# Fitting a minibinder to the loops of YecD

The surface that this binder covers on the bacterial isochorismatase family protein YecD is made mostly of loops, with a short stretch of helix. It offers nonpolar side chains to lean against and exposed backbone for hydrogen bonds. All structures here, and every gain, loss or tie, are estimates from computation rather than measurements.

Target sequence: MALTTLDAKTALVVIDLQQGIVALPTAHPTSEVVKRSVDLINAFRRHGLPVVLVNVAGGAPGRAEQSRPAGDFPAGFADLVPELNQQPSDHLVTKRTWGAFTNTDLEAYLRKQGVTQVVLVGVATSIGVESTARFAQELGFNITFAVDAMTDMNADAHTNSVTRIFPRLGETGSTQDVLDLLETSRA

Starting binder, 63 residues: VTDDERRERRRRLRRRLREYIEFMKRFAKKNGDTVDDDDVVSFARWVFFYFMDDDDDELLRRR

A model of the two together, with the target as the first chain:
Amino acid sequence: MALTTLDAKTALVVIDLQQGIVALPTAHPTSEVVKRSVDLINAFRRHGLPVVLVNVAGGAPGRAEQSRPAGDFPAGFADLVPELNQQPSDHLVTKRTWGAFTNTDLEAYLRKQGVTQVVLVGVATSIGVESTARFAQELGFNITFAVDAMTDMNADAHTNSVTRIFPRLGETGSTQDVLDLLETSRA
Amino acid sequence: VTDDERRERRRRLRRRLREYIEFMKRFAKKNGDTVDDDDVVSFARWVFFYFMDDDDDELLRRR
Repeated sequence: MALTTLDAKTALVVIDLQQGIVALPTAHPTSEVVKRSVDLINAFRRHGLPVVLVNVAGGAPGRAEQSRPAGDFPAGFADLVPELNQQPSDHLVTKRTWGAFTNTDLEAYLRKQGVTQVVLVGVATSIGVESTARFAQELGFNITFAVDAMTDMNADAHTNSVTRIFPRLGETGSTQDVLDLLETSRA
Repeated sequence: VTDDERRERRRRLRRRLREYIEFMKRFAKKNGDTVDDDDVVSFARWVFFYFMDDDDDELLRRR
């Protein structure tokens, strides 16, 4: 893992740290993912950098082998976990697909803020995090992954994303690497 | 993998699935949801299997 740069205008994008998802039995404890994400959230707020909190409240409409049941999501499934301590300065995105860009205001928001780089954390590494990263790369954003602030229900899927996909899309590092670079780049 | 290892994996997955279903039922009611428990169970099973990339067909068979 080699983190080299945080752009002057970088945004933290937190994927799906919500009640219905953090309760799933993941490969790494979601309590640690949430804790590390909160550290990054607080650091980005302190430096006046954008924080985007994403939740999912739907799925793509197409056929799949794992068919989605009819009806609305149960109440509370999409609620962000309280540890994120959402603030008025945060930007909220609700997605209805794997990635956070599709049919949302995320790109427009990031462009309006002058953002050139996103830092990604959250759940699940190979699904919402990776899909968001792939679209961000095609849209021309620099991408940084805090990989210890991510998890997946499938450990092999997480490892594949982190080692085989993310290095082709951007730079990987730890939460602490991002925090350290944030401090040194803002001196 | 041995037959004993497969049996233990299935027991663990069934326990985790049951725990997740109970969480979803309790949490939906706490948030004032009036949907049928059967609908919550169907949704919880879908979410669990959707995120679970697991070849253990015993839990995934017929539903």

The binder's first helix lies along target residues Q19 to P25 and P74 to F77. Its second helix meets the target's Q66 to P69, F73 to F77, W98, and a nonpolar patch formed by L24, A124, I127 and M153. Each candidate is made from, and compared with, the template, meaning the best design so far. Edited positions always belong to the binder.

## The rim of the interface

The first candidate combines F to Q at position 23, N to R at 31 and W to L at 46, and is a comparable predicted binder. R31 adds a salt bridge to target D79. However, Q23 only grazes target A23, and L46 loses tryptophan's hydrogen bond to the backbone of target Q66. Gains and losses may cancel.

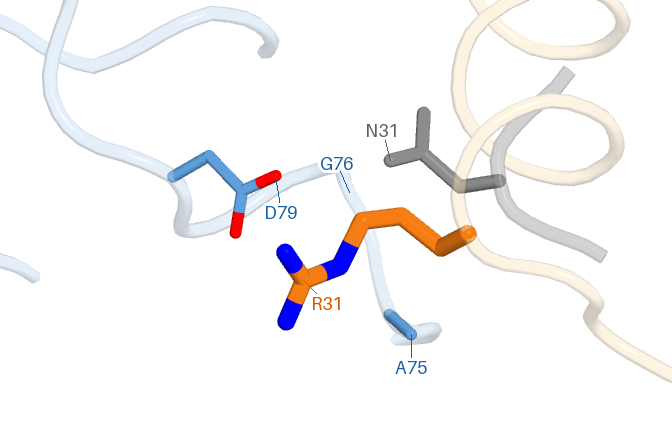
N to R at position 31 beside target A75, G76 and D79, with the old side chain gray, the new one orange and the target's residues blue. In every panel, a dashed line is a polar contact in that particular model; the description keeps to bonds found in a majority of the models.

Changing D to E at position 53, in the loop after the second helix, gives an equivalent predicted binder. Aspartate hydrogen-bonds to target N154, while the longer glutamate finds no lasting partner, suggesting that this bond contributes little.

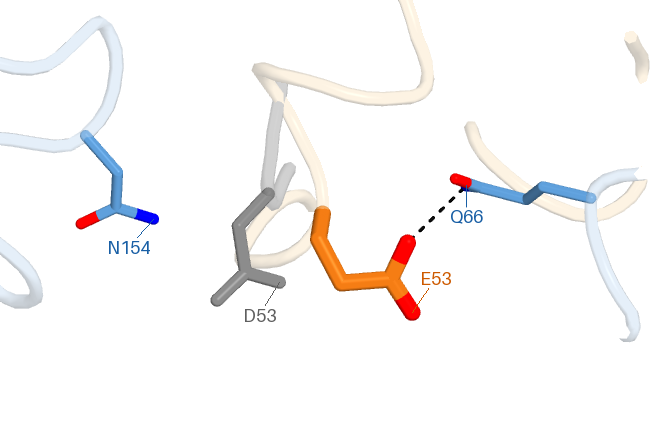
D to E at position 53, with target Q66 and N154.

With N to H at position 31, the candidate is again an equivalent predicted binder. Histidine keeps the contact with target A75, adds G76 and hydrogen-bonds to D79. Polar contacts at a rim compete with water, which may explain the lack of benefit.

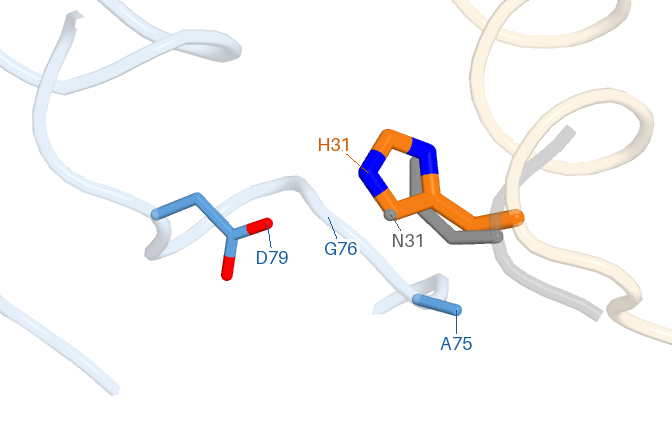
N to H at position 31, with target A75, G76 and D79.

## The first helix against the target's helix

F to Y at position 23 makes a poorer predicted binder. Phenylalanine rests on target Q19 and A23, whereas tyrosine keeps only A23, and binder W46 loses its bond to target Q66. The added hydroxyl may disturb how the binder sits.

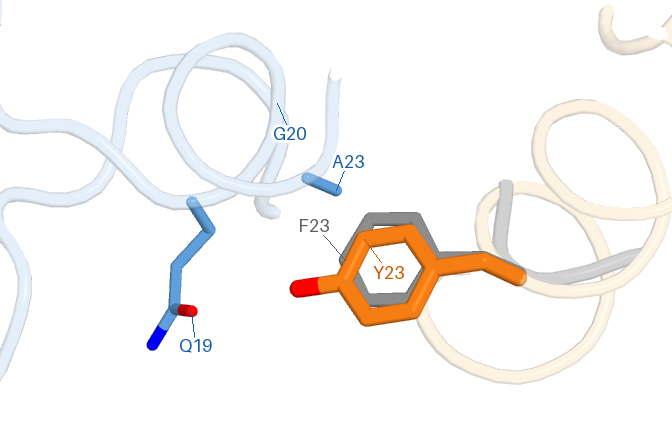
F to Y at position 23, with target Q19, G20 and A23.

The candidate with Y to L at position 20 is a poorer predicted binder too. Tyrosine lies against target A23 and L24 and hydrogen-bonds to the backbone of G20. Leucine has neither the ring nor the hydroxyl, a plausible cause, although this candidate cannot be placed reliably on the target.

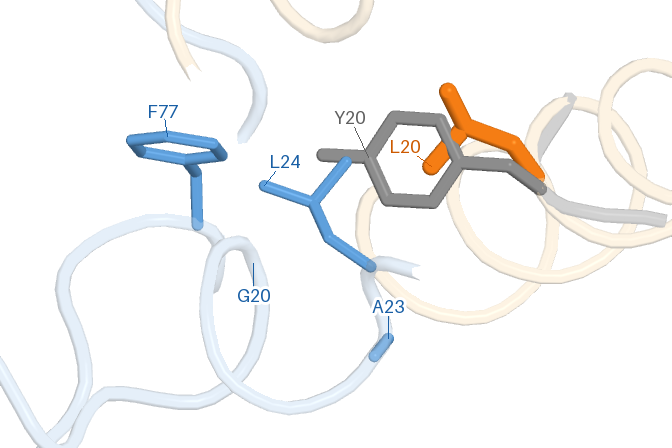
Y to L at position 20, laid onto the earlier design's pose, with target G20, A23, L24 and F77.

## The second helix near W98 and M153

Together, S to M at position 42, F to S at 48 and Y to W at 50 yield a poorer predicted binder. In the template, these positions meet the target's P69, its P25 and M153, and its W98, respectively. The candidate's placement is too uncertain to read new contacts. Serine removes much nonpolar surface, but no single edit can be blamed.

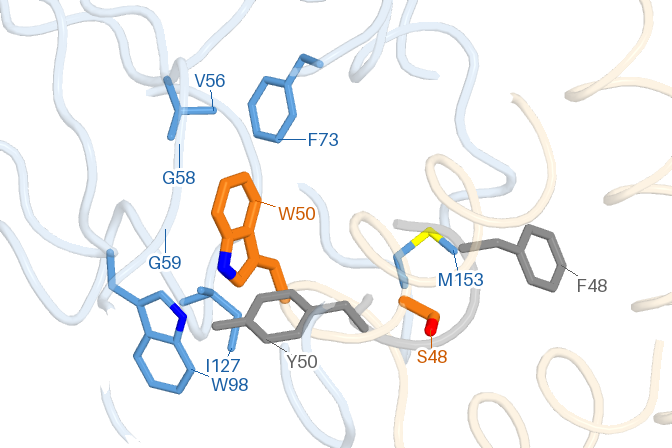
Y to W at position 50 and F to S at 48, with target V56, G58, G59, F73, W98, I127 and M153.

Pairing Y to Q at position 50 with F to M at 51 produces a comparable predicted binder. Position 50 gives up its packing and hydrogen bond with target W98 and makes a backbone hydrogen bond with Q66. Methionine, flexible and nonpolar, covers the same target patch as phenylalanine: L24, A124, I127 and M153.

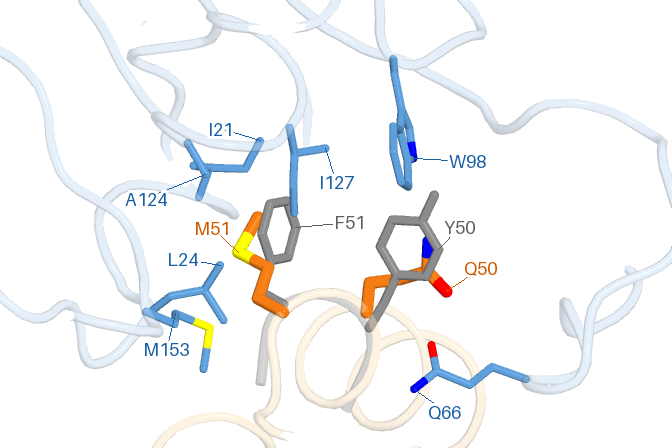
F to M at position 51 and Y to Q at 50, with target I21, L24, Q66, W98, A124, I127 and M153.

## Nonpolar contacts along both helices

F to L at position 27, in the first helix, gives a better predicted binder. Both side chains touch target Q19 and G76, but binder N31 now also reaches target G76, and binder W46 reaches target S67. The smaller leucine may let the binder settle closer. This candidate becomes the template.

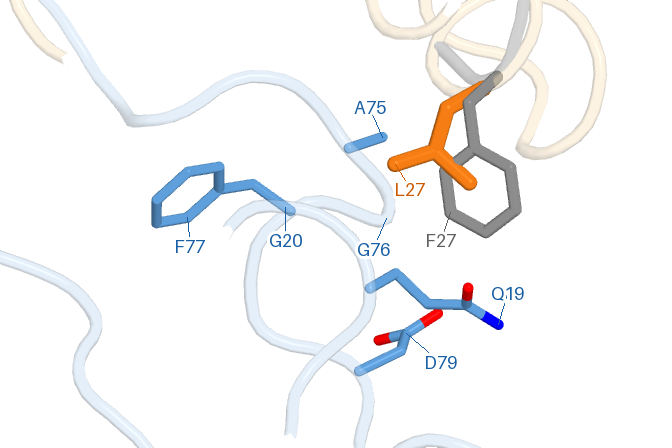
F to L at position 27, with target Q19, G20, A75, G76, F77 and D79.

The next candidate carries F to M at position 51 and M to S at 52, and is a better predicted binder. M51 keeps target L24, I127 and M153 but leaves A124. In the adjoining loop, S52 rests against target M153, which the old methionine only brushed. These small shifts do not clearly explain the gain or say which edit supplies it. Both are carried forward.

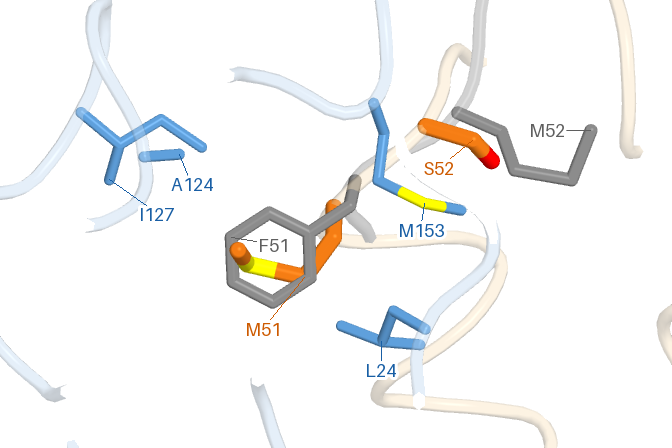
F to M at position 51 and M to S at 52, with target L24, A124, I127 and M153.

Changing F to L at position 23 leaves a poorer predicted binder. Leucine only skims target Q19 and A23, and contacts elsewhere go too, including that between binder F48 and target M153. As with tyrosine, the likely problem is a less snug fit than phenylalanine provides.

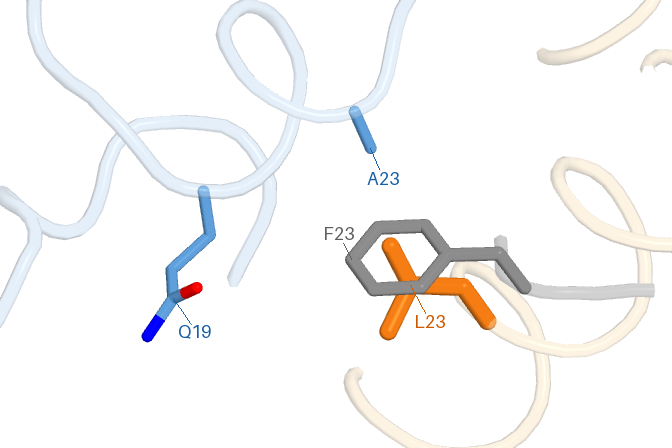
F to L at position 23, with target Q19 and A23.

With V to L at position 47, in the second helix, the candidate is an equivalent predicted binder. Valine touches target L24 and F77, and leucine only F77. Either aliphatic side chain seems acceptable, and the template keeps valine.

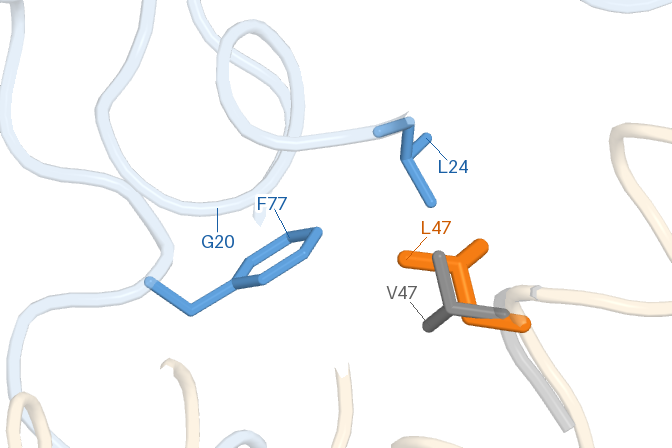
V to L at position 47, with target G20, L24 and F77.

Combining V to K at position 35, V to L at 47 and D to I at 57 makes a better predicted binder. Positions 35 and 57 previously had no stable target partner. Now K35, in a loop, brushes target D72 and F73, and I57, in the third helix, brushes target Q66. L47 again touches F77 of the target. Since L47 alone makes little difference, the gain probably involves the other edits, though such faint contacts hardly explain it. All three enter the template.

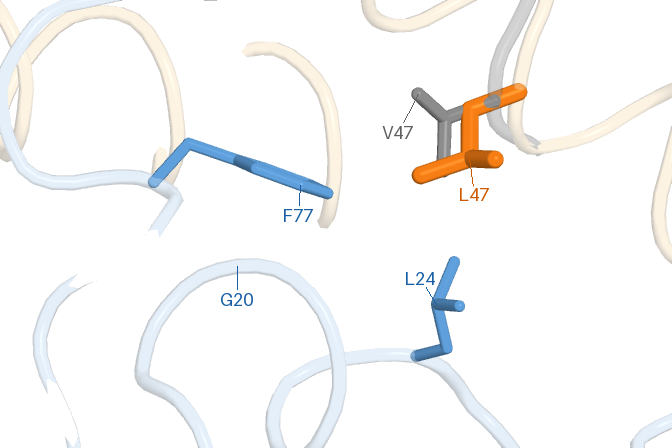
V to L at position 47 in the combined candidate, with target G20, L24 and F77.

## Contacts around G20, P69 and G76

Y to H at position 20, D to E at 33 and S to A at 42 together give a poorer predicted binder. Histidine keeps target L24 but loses A23 and the bond to G20. E33 preserves aspartate's hydrogen bond to the backbone of target A75, and A42, like serine, grazes target P69. Position 20 is the likeliest cause, given the earlier leucine result.

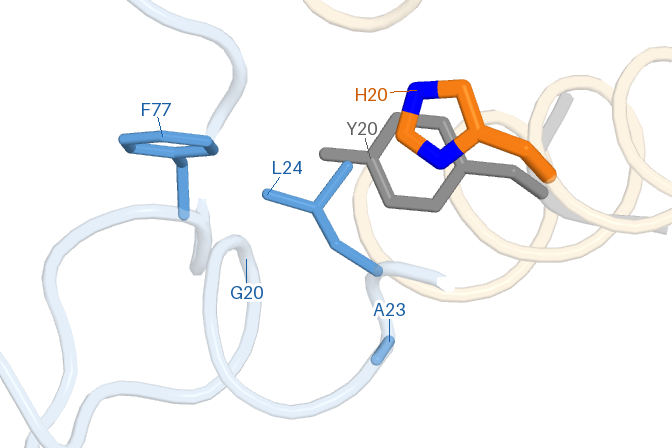
Y to H at position 20, with target G20, A23, L24 and F77.

The candidate with S to F at position 42 and M to I at 51 is a poorer predicted binder. F42 lies more fully against target P69 than serine does, and I51 keeps methionine's target partners, L24, I127 and M153. The contacts do not account for the decline.

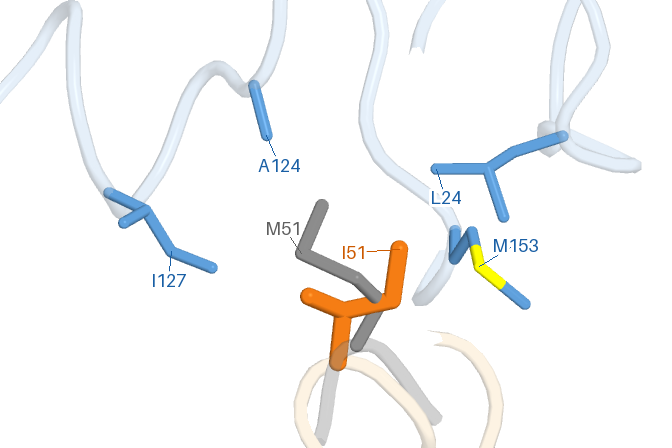
M to I at position 51, with target L24, A124, I127 and M153.

Finally, L to F at position 27 with Y to Q at 50 results in a poorer predicted binder. F27 still meets target Q19 and G76, Q50 again trades target W98 for Q66, and binder W46 loses target S67. This fits the earlier preference for leucine at 27, although Q50 may contribute.

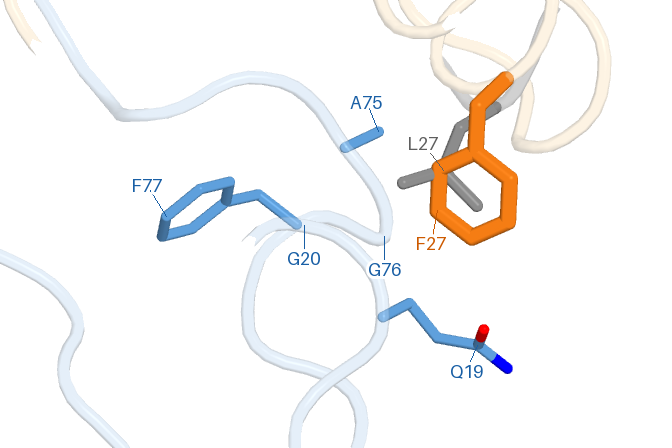
L to F at position 27, with target Q19, G20, A75, G76 and F77.

## The whole interface

The best design carries L27, K35, L47, M51, S52 and I57. It is a far better predicted binder than the start, and its interface is modelled with confidence.

Final sequence: VTDDERRERRRRLRRRLREYIEFMKRLAKKNGDTKDDDDVVSFARWLFFYMSDDDDIELLRRR

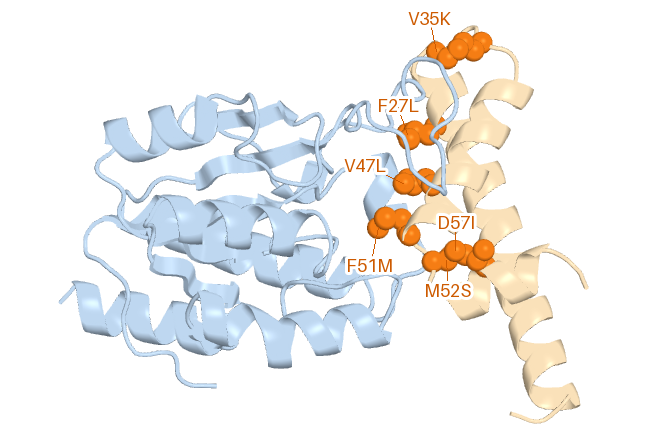
The final complex, with the target pale blue, the binder pale orange and the side chains that differ from the start as orange spheres.

On the binder's first helix, the predictions favor tyrosine at 20 to reach the backbone of target G20, phenylalanine at 23 against target Q19 and A23, and leucine at 27 beside target G76. On the second, they favor a nonpolar face, with an aliphatic residue at 47 on target F77 and methionine at 51, paired with S52, near target M153. Binder F43, W46, F48 and Y50 also carry the modelled interface, though none is tested alone.

The predictions argue against leucine or histidine at 20, tyrosine or leucine at 23, and phenylalanine at 27. Bulky residues at 42 appear only in poorer combinations, so they deserve caution. Extra polar contacts to target D79 bring no evident gain, and this surface appears to favor well-fitted nonpolar side chains supported by hydrogen bonds to its backbone.